Student: A glycine, with no side chain to cover the backbone, sits in a helix at this site. The target is a response regulatory domain-containing protein from Hyphomicrobiales, and the binder is a nanobody.

Target: MPRILVVDDEPLISMMVEDWLTELGCEVVGPVRSVADGIEFATAAALDGAILDIRLGDGDSYPLARALLSRGIPFAFATGQGDGGLEADFENQLILMKPFDFASVQDVVGKLLASQVTP

Starting nanobody: EVQLVESGGGLVQPGGSLRLSCTTSTSKIIIVEMGWYRQAPGKQRELVASITFDGDTNYADSMKGRFTISRDNARNTVFLEMNNLTTEDTAVYYCNAVRVLRRGETYDYWGQGTQVTVSS

Predicted starting complex, target first:
């Protein structure tokens, strides 16, 4: 089963995303709610993808995103505000807009996993 | 258990058209690539066309311009529109679906096949 890291500091969102990812045949890593709790997963865990909330209680998720980029692990940002103000290194990342539904999570995860079989 | 269900095969005259479809038995699993292969009697199975989740297509050279592949990601369904058919297109057509298990590891599902016969 593909392993997907979930980082979001909203407990109801994390639970909903975990349920949907499980329904899609994925294994959820975490979920975790902070940069501090997520950094070891982002740097060392076996992962096939990730969904990262941009804004967390202890700062933005860019340290996690950089760790994933350095490992070649595809990921998406979750946000309520769109991709405005993203650092240049992340301008091409997938965005999952809040509030999202099952169909939008399915689409994002399919794109993350498909990146492993396309140029 | 995931099963692929093909439909749309049959008998057609040369120059005719057919539309094949294939869907998974469950809609929930992410299928990152779907496609069609064919096998004529006494020949090896060959790629006809494939399409990724993002819509990138790959066609065997002999099918280019005559066949069109498309997919519906929400339903895990793939279609093959076949135009200007000739007797050389007579074969069993197999649906294929690819699932990522982990990075660098995939699993292939295969349909049972649907017969396409072009009679002259």
């Amino acid at each position: 089963m593909p392993r997907i890291l979930v980082v979001d500091d909203e407990p109801l969102i994390s639970m909903m995303v975990e349920d949907w990812l499980t329904e899609l045949g994925c294994e959820v890593v975490g979920p975790v709610r902070s940069v501090a709790d997520g950094i070891e997963f982002a740097t060392a865990a076996a992962l096939d993808g990730a969904i990262l909330d941009i804004r967390l209680g202890d700062g933005d998720s860019y340290p996690l995103a950089r760790a994933l980029l350095s490992r070649g692990i595809p990921f998406a940002f979750a946000t309520g505000q769109g991709d405005g103000g993203l650092e240049a290194d992340f301008e091409n990342q997938l965005i999952l807009m809040k509030p999202f539904d099952f169909a939008s999570v399915q689409d994002v995860v399919g794109k993350l996993l498909a990146s492993q079989v396309t140029p | 258990e995931v099963q692929l269900v093909e439909s749309g095969g049959g008998l057609v005259q040369p120059g005719g058209s057919l539309r094949l479809s294939c869907t998974t038995s469950t809609s929930k699993i992410i299928i990152v690539e779907m496609g069609w292969y064919r096998q004529a009697p006494g020949k090896q199975r060959e790629l006809v066309a494939s399409i990724t989740f993002d819509g990138d297509t790959n066609y065997a050279d002999s099918m280019k311009g005559r066949f069109t592949i498309s997919r519906d990601n929400a339903r895990n369904t793939v279609f093959l529109e076949m135009n200007n058919l000739t007797t050389e297109d007579t074969a069993v057509y197999y649906c294929n679906a690819v699932r990522v298990l982990r990075r660098g590891e995939t699993y292939d599902y295969w349909g049972q096949g649907t017969q396409v016969t072009v009679s002259s």

Tutor: That is the target's Gly110, and the nanobody's Ile30 and Phe53 both rest against it. Numbering runs sequentially along each chain, without an antibody scheme. All structures and binding effects here are computed, and none is measured.

Student: In the first trial, would the p.Phe53Ser nanobody be predicted to bind more weakly or more strongly than the starting design?

Tutor: Far more weakly, most likely. Phe53, in CDR2, lies across the target's Asp107, Gly110 and Lys111, whereas the serine variant has no reliable pose. A broad ring probably covers the flat patch at the glycine as a small polar group cannot. The starting design remains the current lead.

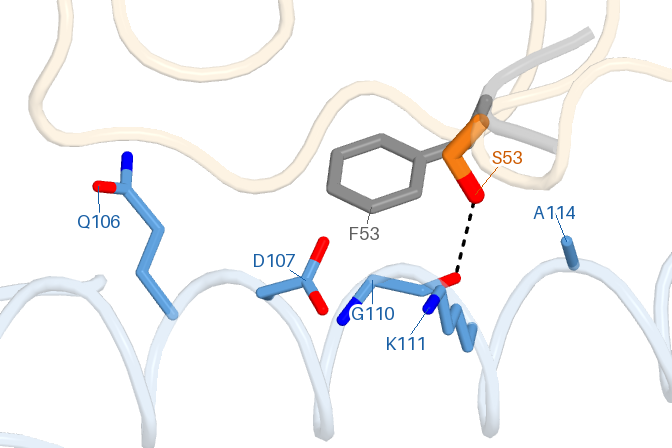
The p.Phe53Ser mutation near target Asp107, Gly110 and Lys111, with the old side chain gray, the new one orange and target residues blue. The close-ups each come from a single predicted structure, whose polar contacts are dashed; the text goes by what most predictions agree on, which may be fewer bonds.

Student: Suppose p.Arg103Asn is present. Does the nanobody become a poorer or a better binder?

Tutor: A poorer one, by prediction. Arg103, in CDR3, hydrogen-bonds through its backbone to the target's Asp48, leans on Asp48 and Gln116, and bonds to the backbone of Arg71 and Gly72. With asparagine the placement becomes uncertain, perhaps because it is too short to span those partners.

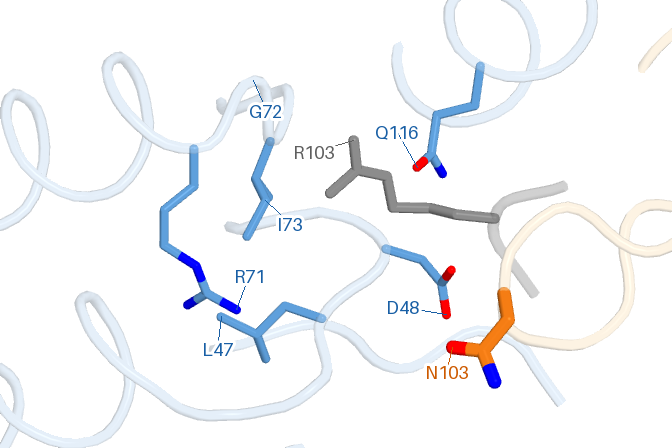
The p.Arg103Asn mutation near target Asp48, Arg71, Gly72 and Gln116.

Student: Is p.Arg102Lys deleterious to binding?

Tutor: No, it is predicted to be neutral, and the current lead stands. Arg102, in CDR3, sits near a like charge, the target's Arg3. Lysine keeps the positive charge and only grazes the target's Asp48.

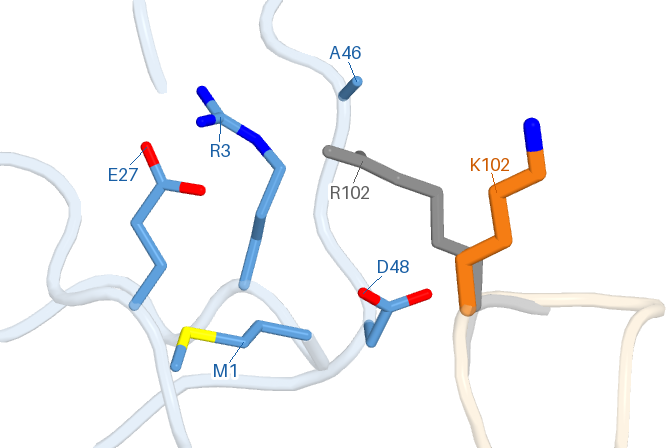
The p.Arg102Lys mutation near target Arg3 and Asp48.

Student: How does p.Ile30Phe bind compared with the current lead?

Tutor: Much more weakly, in the model. Ile30, in CDR1, nestles among the target's Leu24, Gly110 and Leu113, while phenylalanine leaves no dependable pose. Both are hydrophobic, so the ring is presumably too bulky for that space.

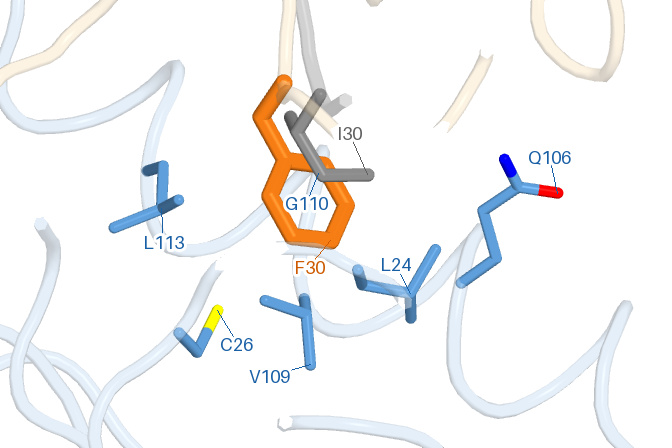
The p.Ile30Phe mutation near target Leu24, Gly110 and Leu113.

Student: Is p.Leu101Gly a gain-of-affinity mutation?

Tutor: No, predicted affinity falls sharply. Leu101, in CDR3, makes a backbone-to-backbone hydrogen bond with the target's Met1, and the glycine variant cannot be placed with confidence. Glycine could form the same bond, but it may make the loop too flexible.

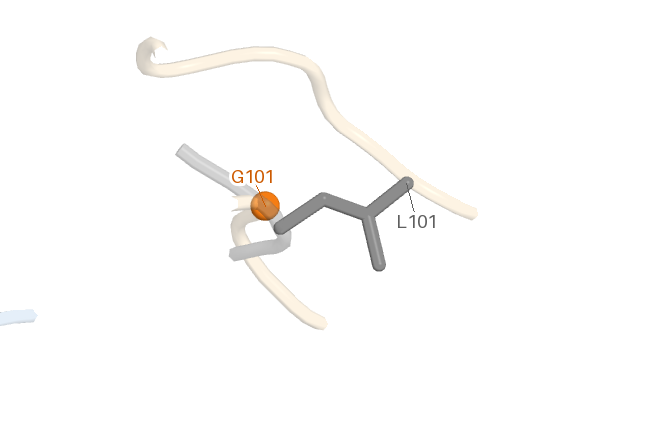
The p.Leu101Gly variant laid onto the earlier design's pose, with no target residue close enough to be drawn.

Student: Would p.Thr52Asn bind more weakly or more strongly?

Tutor: Probably neither; the predictions are roughly equal. Neither polar side chain at this CDR2 position holds a steady contact with the target, so threonine stays.

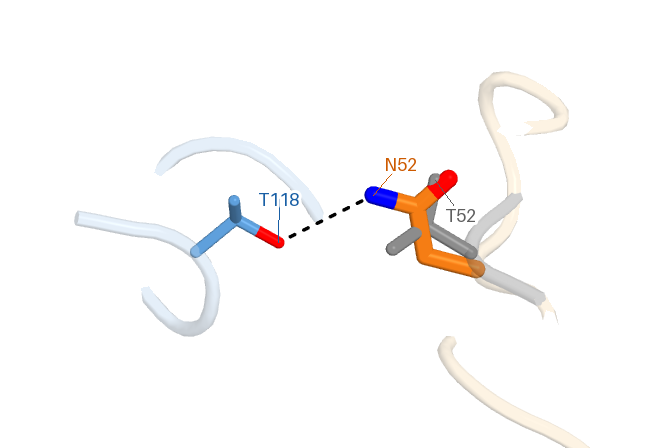
The p.Thr52Asn mutation near target Thr118.

Student: Suppose p.Arg102Met is present. Is the binder poorer or better?

Tutor: Poorer, the prediction says. Methionine removes the like-charge pairing and rests against the target's Arg3, but the nanobody's Arg103 stops packing on the target's Asp48. Since lysine is tolerated, a positive charge near that aspartate may be worth keeping.

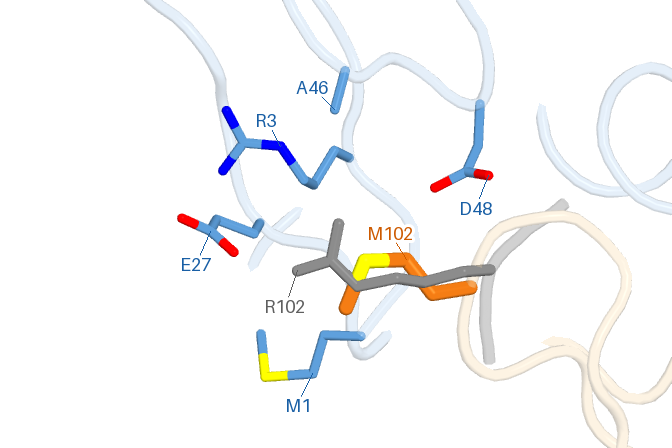
The p.Arg102Met mutation near target Arg3 and Asp48.

Student: Is p.Leu101Ile deleterious to binding?

Tutor: No, it is predicted to be highly advantageous, and this variant becomes the current lead. In place of leucine's backbone bond to the target's Met1, isoleucine only brushes Met1, Pro2 and Asp48. Elsewhere, the nanobody's Ile30 gains a backbone-to-backbone hydrogen bond with the target's Leu24. The local contacts do not explain so large a gain; branching close to the backbone may steady CDR3.

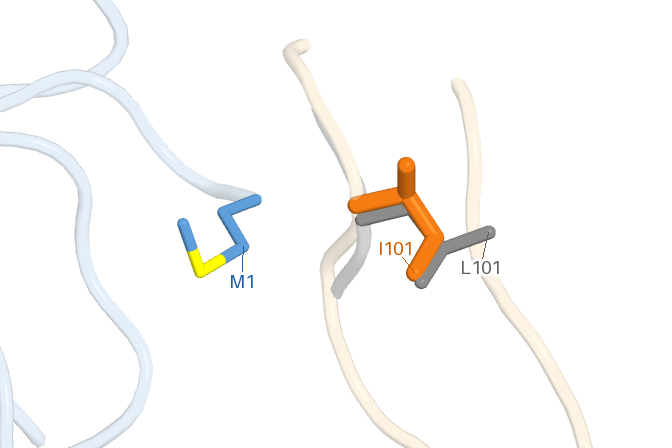
The p.Leu101Ile mutation near target Met1.

Student: How does p.Phe53Met bind compared with that current lead?

Tutor: Far more weakly, as modelled. Methionine keeps the contacts with the target's Asp107 and Gly110 but drops Lys111. CDR1 shifts too: Ser27 bonds to the target's Gln106, and Ile30 touches the target's Val109 while losing Gly110 and its bond to Leu24. A flexible hydrophobic chain seems a poor substitute for a flat ring.

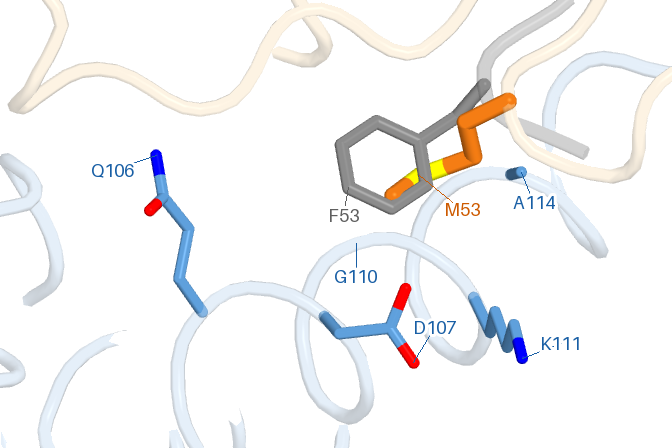
The p.Phe53Met mutation near target Asp107, Gly110 and Lys111.

Student: Is p.Glu33Leu a gain-of-affinity mutation?

Tutor: Yes, predicted affinity improves, and the current lead now carries p.Glu33Leu/p.Leu101Ile. Glu33, in CDR1, hardly reaches the target's Val117, whereas leucine packs against the target's terminal Pro119. The nanobody's Thr52 and Asp56 also close on that proline, and Asn58 hydrogen-bonds to its backbone. In CDR3, Val100 leaves the target's Leu113, and Arg102 moves away from the target's Arg3. A nonpolar side chain likely suits the proline ring better than a carboxylate does.

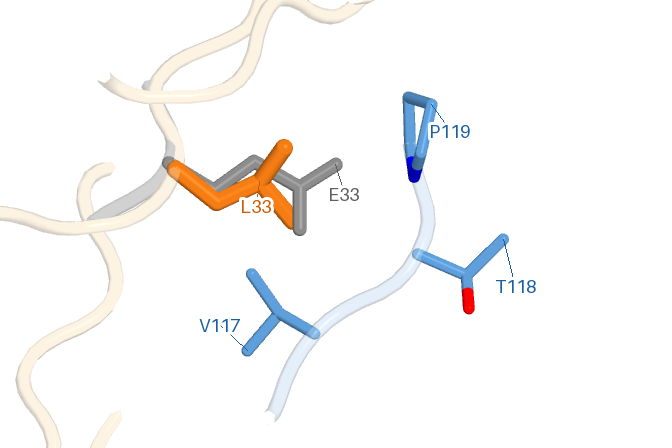
The p.Glu33Leu mutation near target Val117, Thr118 and Pro119.

Student: Would p.Phe53Arg bind more weakly or more strongly?

Tutor: Much more weakly, the model suggests. Phenylalanine now covers the target's Gln106, Asp107, Gly110 and Lys111; arginine touches Gly110 and forms a salt bridge with Asp107. The nanobody's Ile29 gains a bond to Gln106, but Ile30 again moves toward the target's Val109, losing Gln106, Gly110 and the Leu24 bond. The salt bridge apparently cannot repay the lost packing.

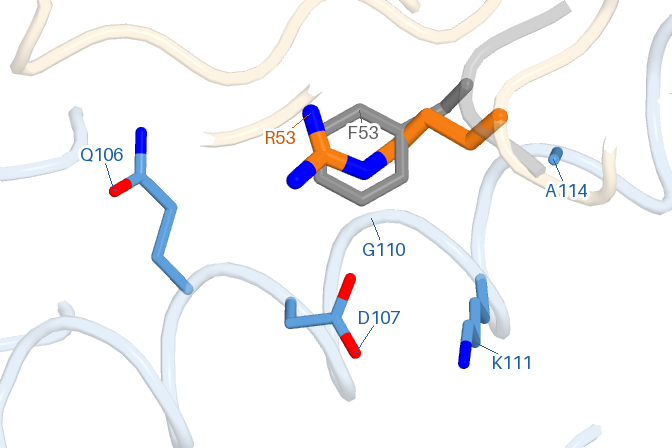
The p.Phe53Arg mutation near target Gln106, Asp107, Gly110 and Lys111.

Student: Suppose p.Ile101Phe is present. Is the binder poorer or better?

Tutor: Poorer, by prediction. In the current lead, Ile101 does make the backbone bond with the target's Met1, and phenylalanine keeps it, so the contacts do not account for the drop. Like leucine and glycine, it lacks isoleucine's early branch, which fits the idea that loop shape matters.

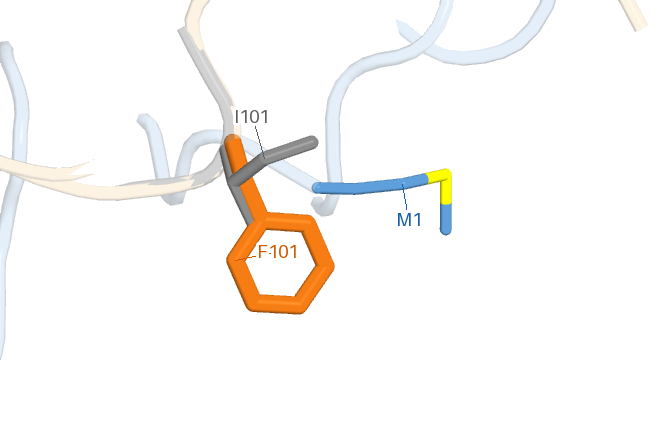
The p.Ile101Phe mutation near target Met1.

Student: Is p.Arg99Tyr deleterious to binding?

Tutor: Yes, it is predicted to be. Arg99, in CDR3, hydrogen-bonds to the backbone of the target's Gly25. Tyrosine does so too and adds packing on the target's Pro2, but the nanobody's Val100 loses both Pro2 and the target's Gln116. The ring may be displacing its neighbor.

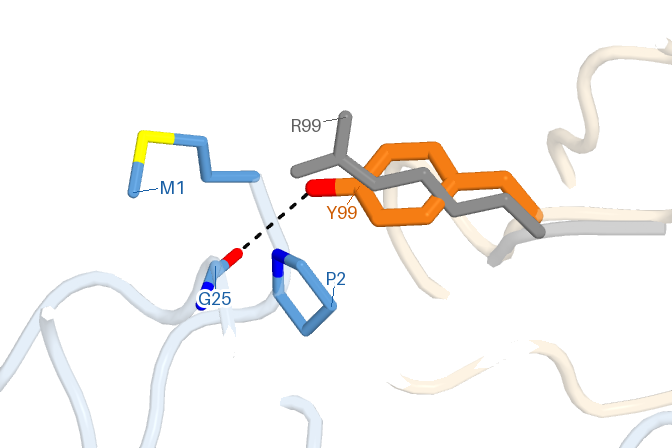
The p.Arg99Tyr mutation near target Met1, Pro2 and Gly25.

Student: How does p.Phe53Ser bind when it is made in the current lead?

Tutor: More weakly, in the model, though this time there is a pose to read. Of the ring's partners, serine keeps only the target's Gly110, hydrogen-bonding to its backbone. The nanobody's Leu33 and Asp54 pick up the target's Val117 and Ala114, respectively, but Ile30 loses the same contacts as with p.Phe53Arg. The ring seems to help hold Ile30 in place.

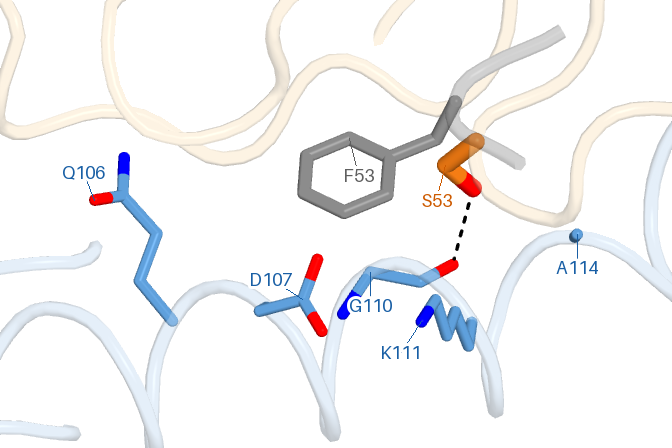
The p.Phe53Ser mutation near target Gln106, Asp107, Gly110, Lys111 and Ala114.

Student: Is p.Ser50Gly a gain-of-affinity mutation?

Tutor: No, it reduces predicted affinity. Either residue at this CDR2 position just skims the target's Pro119, yet with glycine the nanobody's Ile30 loses its bond to the target's Leu24. The effect looks indirect, possibly through a looser backbone.

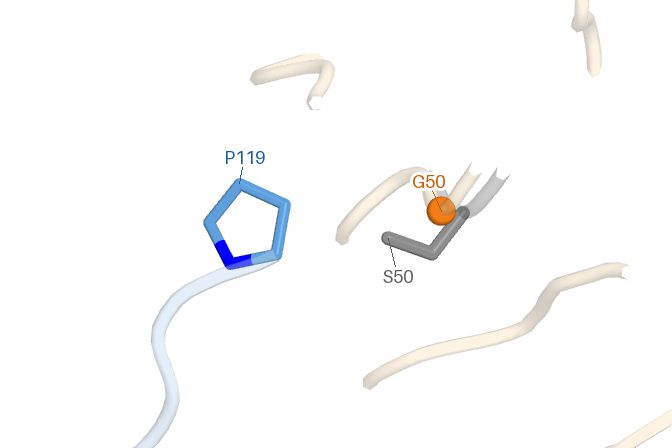
The p.Ser50Gly mutation near target Pro119.

Student: Would p.Arg102Tyr bind more weakly or more strongly?

Tutor: More weakly, going by the prediction. Arginine lightly touches the target's Asp48 and Gln116, and tyrosine is just as marginal against Met1 and Asp48. The nanobody's Val100 also loses the target's Gln116. As with methionine, removing the positive charge may be the cost.

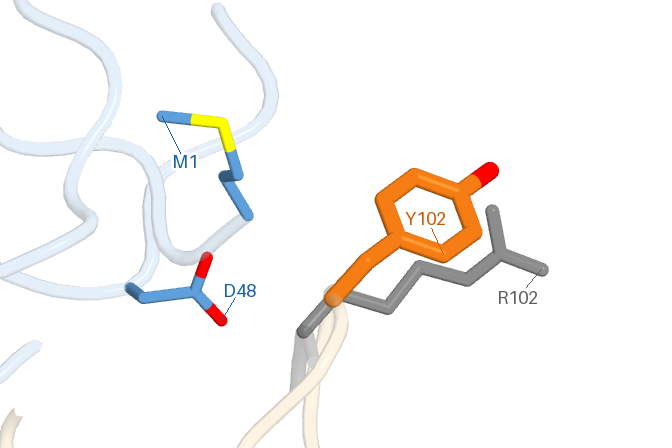
The p.Arg102Tyr mutation near target Met1 and Asp48.

Student: Which design comes out best overall?

Tutor: The p.Glu33Leu/p.Leu101Ile nanobody. It is predicted to bind far better than the starting design, and its interface is modelled with confidence.

Final nanobody: EVQLVESGGGLVQPGGSLRLSCTTSTSKIIIVLMGWYRQAPGKQRELVASITFDGDTNYADSMKGRFTISRDNARNTVFLEMNNLTTEDTAVYYCNAVRVIRRGETYDYWGQGTQVTVSS

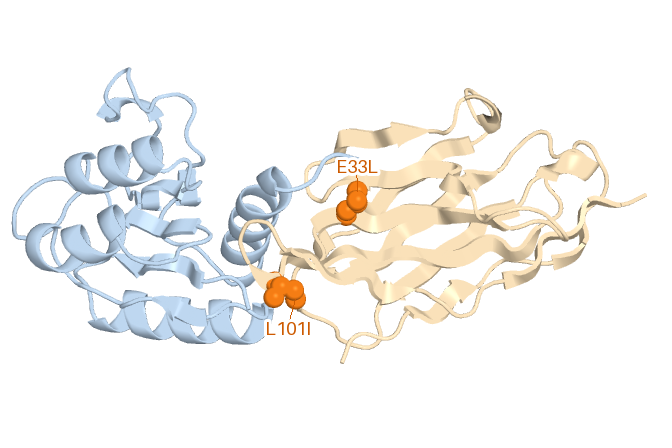
The whole final complex, with the target pale blue, the nanobody pale orange and the side chains that differ from the start as orange spheres.

Student: So what does this target want from a binder?

Tutor: The predictions favor close hydrophobic packing around the target's Gly110: an aromatic ring at nanobody position 53, and a compact isoleucine at 30 that also bonds to the backbone of the target's Leu24. The nanobody's Val32 extends this surface over the target's Leu113, Ala114 and Val117, and a nonpolar leucine at 33 joins CDR2 around the target's Pro119.

In CDR3, they favor isoleucine at 101 beside the target's Met1, long arginines at 99 and 103 to reach the target's backbone, and a positive side chain at 102. They disfavor giving up the ring at 53, even for a salt bridge or hydrogen bond, as well as aromatic bulk at 30, 99, 101 or 102 and glycine at 50 or 101.